# Shaping a nanobody against LuxU

A methionine lies at the heart of a helical patch on the Vibrio phosphorelay protein LuxU, and the starting nanobody surrounds it with aromatic and aliphatic side chains.

Target sequence: MAESYLELTKLEQLKVQVGEAMFPTLLGLFKQELNEYREQLVGGDAEQIGRICHAIKGSAPSFGAKPLTQLATEMDLLFKSGRKEELQQQVPQLLEMLSNTEQGVNKLL

Starting nanobody: QVQLVESGGGLVQAGGSLRLSCAASGFIDSILFRGWYRQAPGKEREFVAAIQRSNGNTYYADSVKGRFTISRDNAKNTVYLQMNSLKPEDTAVYYCAVIARDPRRGGALTIYWGQGTQVTVSS

Backbone model:
Amino acid sequence: MAESYLELTKLEQLKVQVGEAMFPTLLGLFKQELNEYREQLVGGDAEQIGRICHAIKGSAPSFGAKPLTQLATEMDLLFKSGRKEELQQQVPQLLEMLSNTEQGVNKLL
Amino acid sequence: QVQLVESGGGLVQAGGSLRLSCAASGFIDSILFRGWYRQAPGKEREFVAAIQRSNGNTYYADSVKGRFTISRDNAKNTVYLQMNSLKPEDTAVYYCAVIARDPRRGGALTIYWGQGTQVTVSS
């Protein structure tokens, strides 16, 4: 479950790097970001969606969120190519991916 | 660019105290945590203590709880590590660290390190 949305080897590397004491707090901050992105996507225009995808593309890899990163990268490309209708059509998929990634984080907390 | 300058290391007898300081300069808005790590000879670098920027919550390695205290002075952009009841096993190079979201790397989680300051605890 968590392994399908979060790469556990990447998370273990992060835990070693930052220390066990701080790791749950960092996961909690990531979870909060995922939830905020979901809220911001509701009713968002193409510009808002693009900004969110760009942010996810940069920030999610640190936590091993590979499927989320891949989808956000694809959607960021759609936005930068001016393909706004296709971008909007992907929003339900992104919302589901954000929810599934957040559930994966919850299982580790 | 975040720049970190440590001070306060030295030689002390077991049971003694030292206070380390770390002044930071550069961009601070993306900082999540400020803290201290240490590396003893022949060992990997390990977490010692950190303070969360947003709320002031503190975190400690089990080996130092009750003996070390991290604090901050936001006006001086400085964090401190008060080390009491020092033991020979606390001997290490102590590194100031900042954990931040780096805007130049798209918000990637990044750790910035100071140069380190030697703490030696003699028996």

All structures and changes in binding here are computed, not measured. Numbering is sequential along each chain and follows no antibody scheme.

That methionine, target Met22, meets binder Phe33, Phe47, Ala50, Tyr59 and Ile99. Every swap is made in the binder, and each mutant is compared with the parent sequence, the best design so far.

## 1. Leu32→Ile

What does Leu32→Ile do in CDR1?

Predicted affinity falls sharply. Leucine grazes target Leu26, whereas isoleucine finds no steady partner. Binder Gln52 gains contact with target Leu29, but other contacts vanish, including binder Arg101's salt bridge to target Glu33. Moving the branch nearer the backbone may shift the pose.

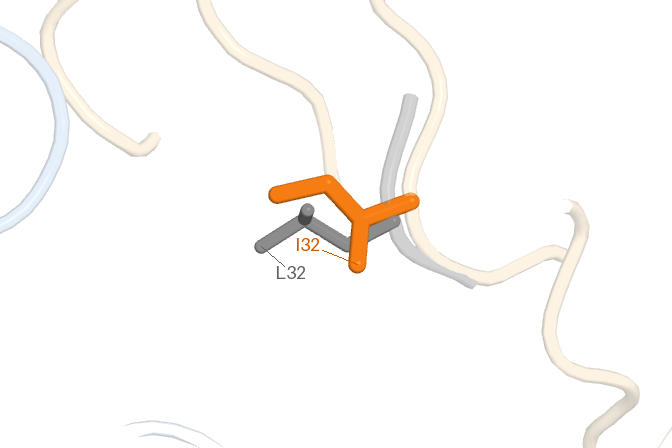
Leu32→Ile, old binder overlaid on the new pose, with the old side chain gray, the new orange and no target residue (blue in other close-ups) near enough to draw. Here and below, any dashes link polar atoms that lie close in one sampled model; the text goes by what most predictions agree on, which may be fewer bonds.

## 2. Leu109→Asn

How does Leu109→Asn fare in CDR3?

It comes out far behind in the prediction. Leucine rests against target Leu14 and Leu26, with a backbone hydrogen bond to target Ser62. The mutant cannot be placed reliably; a polar amide probably suits those greasy neighbours poorly.

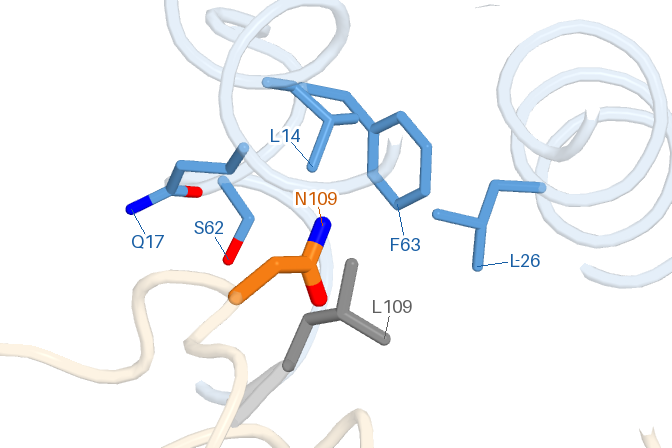
Leu109→Asn with target Leu14, Gln17, Leu26, Ser62 and Phe63.

## 3. Ala108→Leu

What follows from enlarging a CDR3 residue with Ala108→Leu?

The predicted effect is strongly negative. Alanine skims target Gly58 and Ser62, while leucine presses against that serine. The added contact does not explain the loss, though space may be tight.

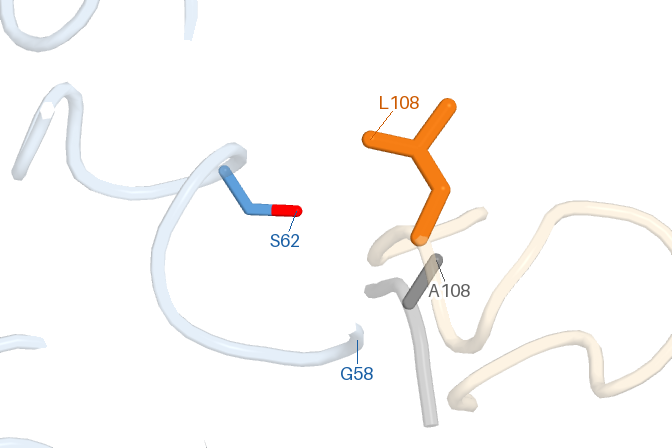
Ala108→Leu beside target Gly58 and Ser62.

## 4. Phe33→Ser and Arg101→Lys

What happens when CDR1's Phe33→Ser joins CDR3's Arg101→Lys?

This mutant is predicted to bind much worse. Phenylalanine covers target Met22, Thr25, Leu26 and Leu29; serine hardly reaches the methionine. Lysine keeps the salt bridge to target Glu33. Lost hydrophobic cover is a plausible cause, but this pair alone cannot establish it.

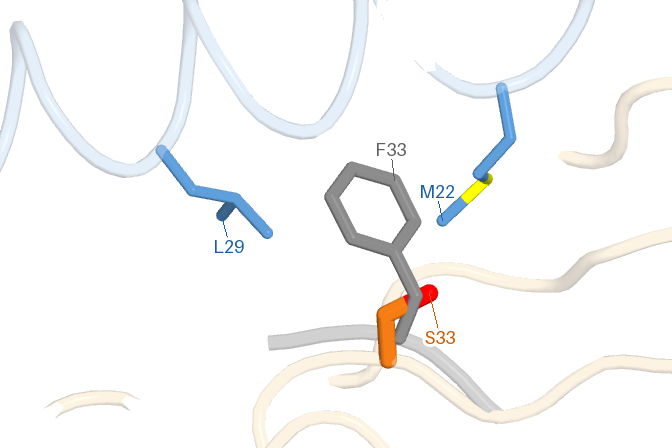
Phe33→Ser near target Met22 and Leu29, with the old binder overlaid on the new pose.

## 5. Arg101→Lys

What does Arg101→Lys do alone?

Predicted affinity is essentially unchanged, and the parent sequence stays. Lysine pairs with target Glu33 but lacks arginine's hydrogen bond to the backbone of target Ser59. That bond seems dispensable, which points to Phe33→Ser as the previous mutant's problem.

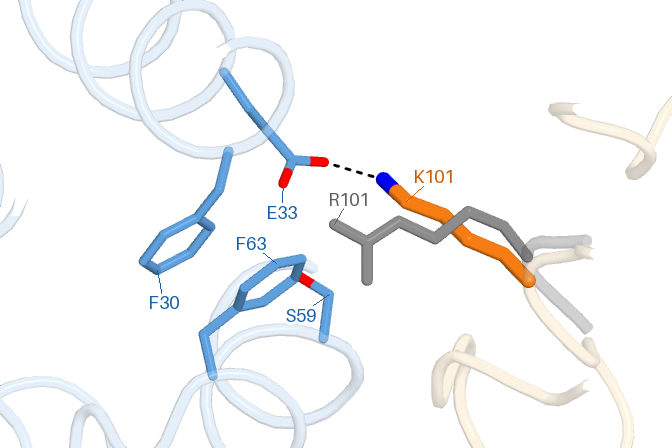
Arg101→Lys with target Phe30, Glu33, Ser59 and Phe63.

## 6. Gly106→His and Ala108→Pro

How does CDR3 respond to Gly106→His with Ala108→Pro?

Predicted affinity drops steeply. Histidine replaces glycine's faint contacts with packing and a hydrogen bond to target His54, while proline, like alanine, only brushes target Gly58 and Ser62. The contacts leave the drop unexplained, although both swaps could restrict the loop's shape.

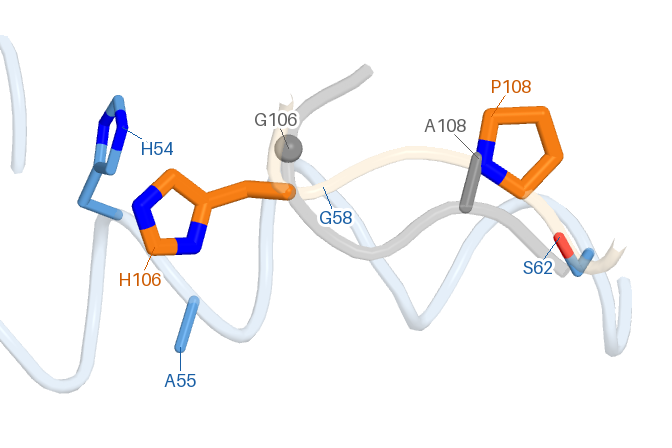
Gly106→His and Ala108→Pro with target His54, Ala55, Gly58 and Ser62.

## 7. Ala108→Ser and Leu109→Ile

Where do Ala108→Ser and Leu109→Ile leave the design?

It comes out behind in the prediction. Serine touches as lightly as alanine did. Isoleucine keeps target Leu14 and the backbone bond, but trades packing against target Leu26 for Ser62 and Phe63. Either the added polarity or the altered branching could be responsible.

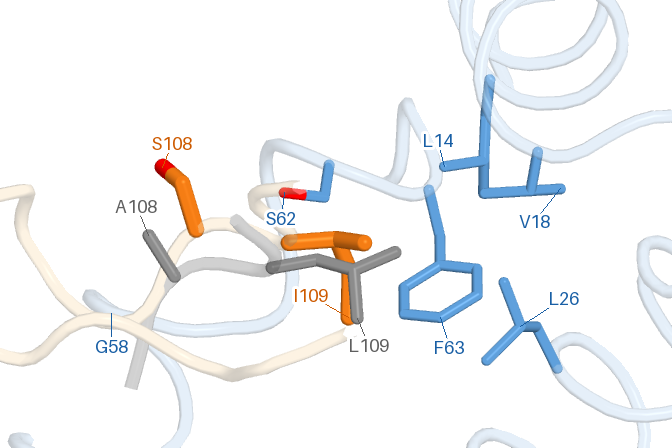
Leu109→Ile and Ala108→Ser with target Leu14, Val18, Leu26, Gly58, Ser62 and Phe63.

## 8. Leu32→Ile and Ile111→Gln

What if Leu32→Ile is paired with Ile111→Gln in CDR3?

The predicted effect is about neutral, so neither is kept. Glutamine preserves contact with target Gln17 and adds a hydrogen bond to it, and binder Ile32 now lies against target Leu26. The cost of Leu32→Ile apparently depends on context.

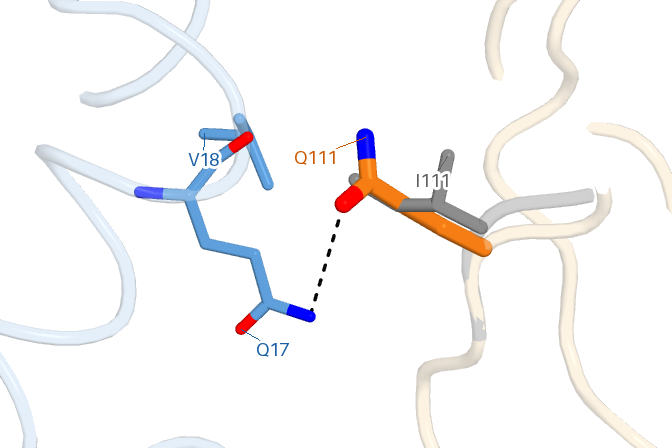
Ile111→Gln beside target Gln17 and Val18.

## 9. Tyr59→Gln and Arg101→Tyr

What comes of combining Tyr59→Gln in CDR2 with Arg101→Tyr?

Predicted affinity rises, and this mutant becomes the parent sequence. Gln59 gives up the old ring's packing, still hydrogen-bonds to target Thr25 and adds a bond to the backbone of target Ala21. Tyr101 replaces the salt bridge with a hydrogen bond to target Glu33 and lies against target Glu33, Ser59 and Phe63. A ring with a polar tip plausibly suits this mixed surface, but the pair does not separate the swaps' contributions.

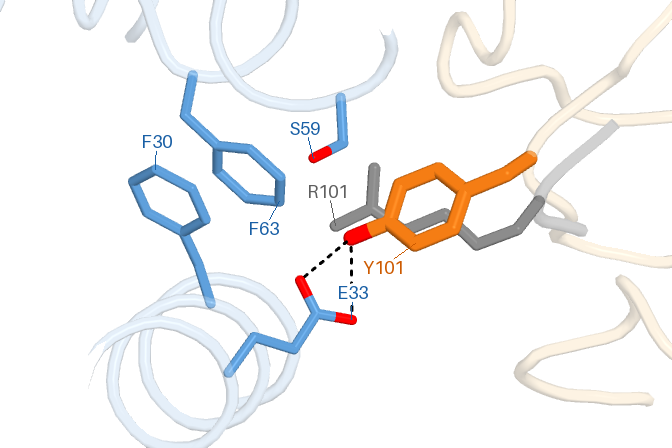
Arg101→Tyr with target Phe30, Glu33, Ser59 and Phe63.

## 10. Tyr101→His

What does a smaller ring, Tyr101→His, do here?

The mutant is predicted to bind far worse. Histidine only grazes target Glu33 and Ser59, losing the hydrogen bond and the contact with target Phe63. It is probably too short to do tyrosine's job.

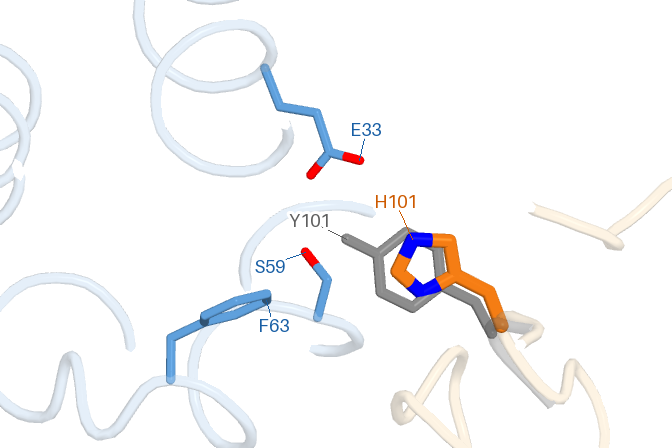
Tyr101→His with target Glu33, Ser59 and Phe63.

## 11. Ile111→Trp

How does Ile111→Trp compare with the parent sequence?

It lands far behind in the prediction. Isoleucine sits against target Gln17 and Val18, whereas tryptophan yields no trustworthy bound arrangement. Since glutamine was tolerated in an earlier pair, bulk is the likely difficulty.

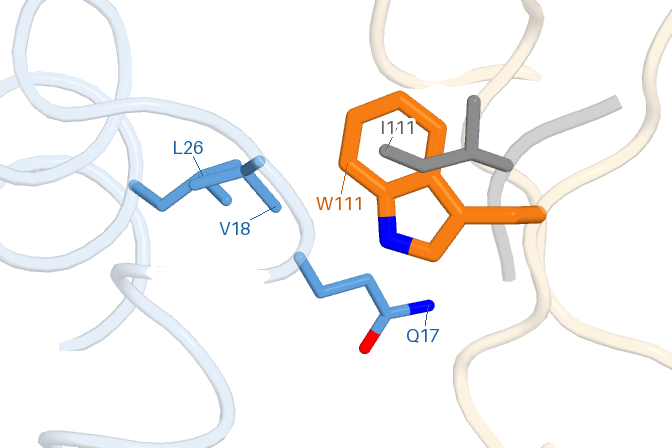
Ile111→Trp with target Gln17, Val18 and Leu26.

## 12. Tyr101→His and Gly107→Tyr

What results from Tyr101→His plus Gly107→Tyr, both in CDR3?

Predicted affinity falls a long way. Histidine again loses the hydrogen bond to target Glu33. The new tyrosine merely skims target Gly58, as glycine already did, so it seems to offer little in return.

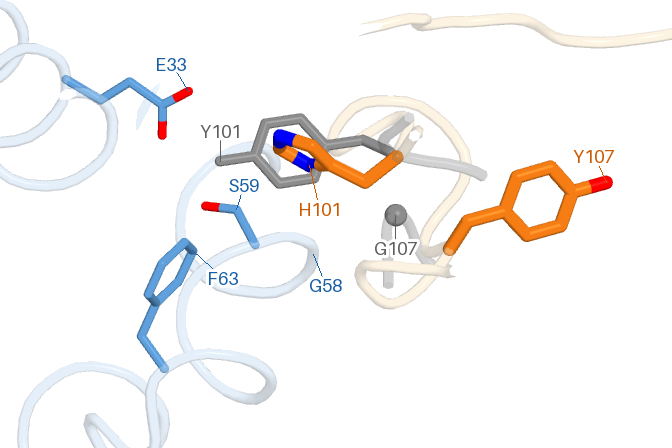
Tyr101→His and Gly107→Tyr with target Glu33, Gly58, Ser59 and Phe63.

## 13. Gln52→Glu

What does adding a negative charge to CDR2 with Gln52→Glu do?

The predicted effect is positive, and the swap joins the parent sequence. Both side chains only brush target Leu29, so direct contacts do not account for the gain. Longer-range electrostatics is one possibility.

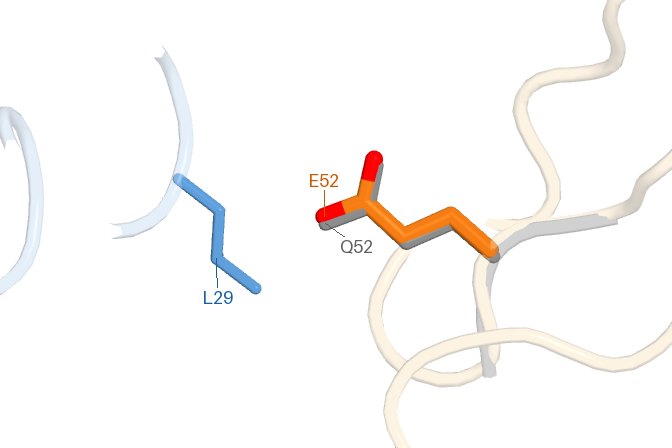
Gln52→Glu beside target Leu29.

## 14. Gln59→Tyr

What happens when Gln59→Tyr restores the starting residue?

The mutant is predicted to bind worse. Tyrosine leans on target Thr25 but lacks glutamine's hydrogen bonds to that residue and the backbone of target Ala21. This suggests that Gln59 contributes in its own right.

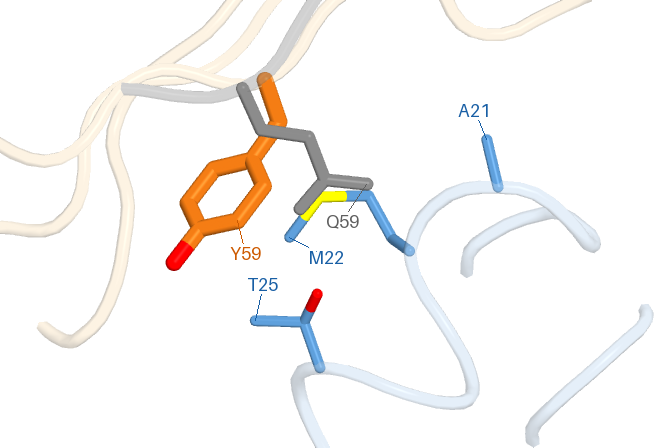
Gln59→Tyr with target Ala21, Met22 and Thr25.

## 15. Tyr101→His and Gly107→Ser

How does Tyr101→His fare alongside Gly107→Ser?

The predicted effect is heavily negative. Serine settles against target Gly58 and gains a backbone hydrogen bond to target Ser62. Histidine holds target Ser59 but loses Glu33 and Phe63, which probably outweighs those additions.

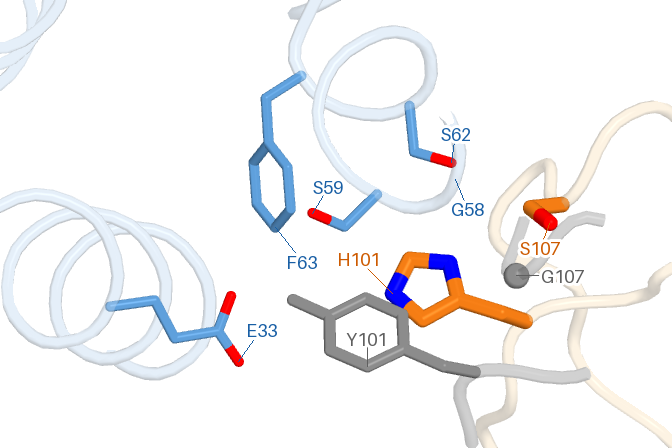
Tyr101→His and Gly107→Ser with target Glu33, Gly58, Ser59, Ser62 and Phe63.

## 16. Phe33→Val and Gly107→Trp

What is the effect of Phe33→Val with Gly107→Trp?

Predicted affinity falls. Valine retains target Met22 but gives up Thr25 and Leu26, while tryptophan rests on target Gly58. Reduced hydrophobic cover would echo the Phe33→Ser result, though neither swap is isolated here.

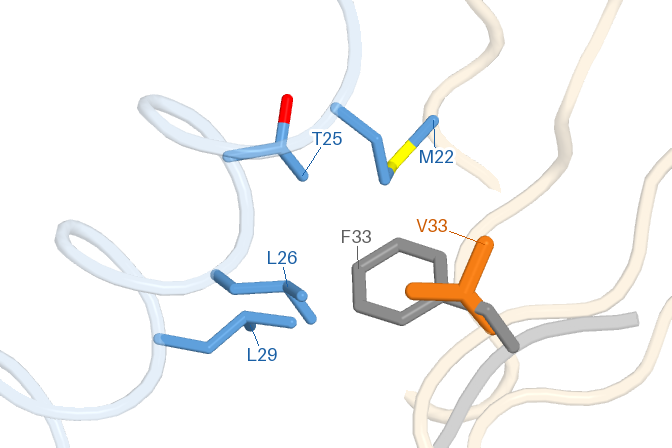
Phe33→Val with target Met22, Thr25, Leu26 and Leu29.

## 17. Glu52→Tyr and Leu109→Asn

Where does a mutant with Glu52→Tyr and Leu109→Asn stand?

It trails badly in the prediction. With no dependable pose, its contacts cannot be read. Leu109→Asn, which removes a hydrophobic partner of target Leu14, behaved this way alone, so the tyrosine's effect remains unknown.

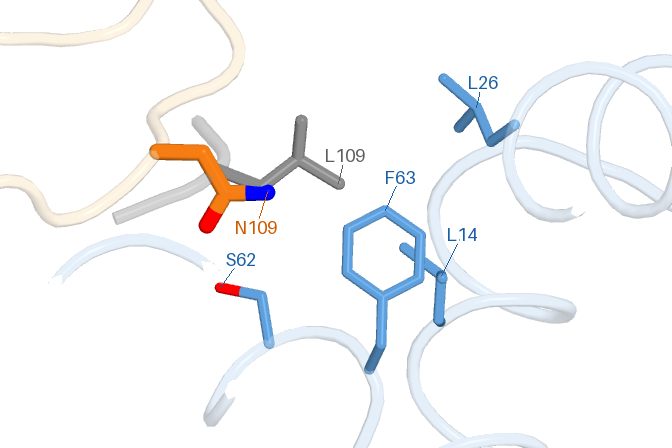
Leu109→Asn near target Leu14, Leu26, Ser62 and Phe63, with the mutant overlaid on the earlier design's pose.

## 18. Tyr101→Gln

What does an amide do in place of the ring, with Tyr101→Gln?

Predicted affinity falls sharply. Glutamine makes only glancing contact with target Glu33 and Ser59 and none with Phe63. Although capable of hydrogen bonding, it appears to lack tyrosine's reach and broad face.

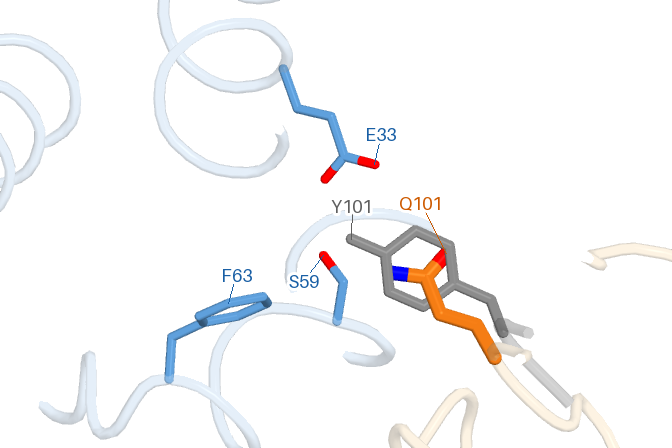
Tyr101→Gln with target Glu33, Ser59 and Phe63.

## What LuxU asks of a binder

The best design is mutant 13, which carries Gln52→Glu, Tyr59→Gln and Arg101→Tyr. It is predicted to bind far better than the start, with a confidently modelled interface.

Final sequence: QVQLVESGGGLVQAGGSLRLSCAASGFIDSILFRGWYRQAPGKEREFVAAIERSNGNTQYADSVKGRFTISRDNAKNTVYLQMNSLKPEDTAVYYCAVIAYDPRRGGALTIYWGQGTQVTVSS

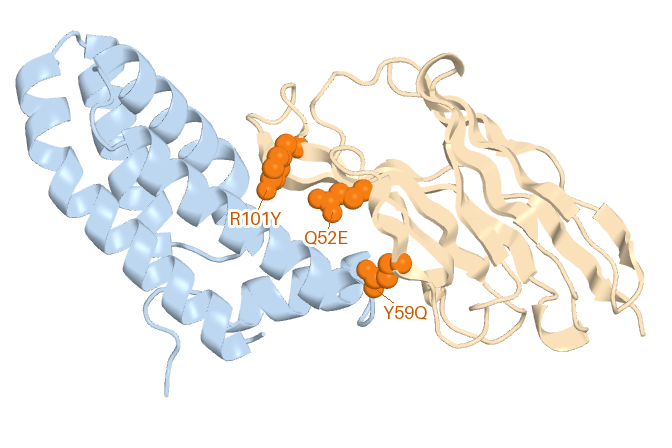
The final complex, with the target pale blue, the binder pale orange and side chains that differ from the start as orange spheres.

The predictions favor hydrophobic cover over target Met22 from a large side chain such as binder Phe33, supported by Phe47 and Ala50. Binder Tyr37 and Ile99 extend that cover to target Val18 and Leu26, although these supporting positions were never varied. Binder Leu32 meets target Leu29, Leu109 meets target Leu14, and Ile111 meets target Gln17 and Val18.

Around this core, the predictions favor binder Gln59 for hydrogen bonds to target Ala21 and Thr25, Tyr101 to span target Glu33 and Phe63, and Glu52 for reasons the contacts leave open. In the binder they disfavor shrinking Phe33, histidine or glutamine at 101, asparagine at 109 and tryptophan at 111. Every mutant that enlarged Gly106, Gly107 or Ala108 also came out behind in the prediction, mostly alongside other swaps, so small residues remain the safer choice there.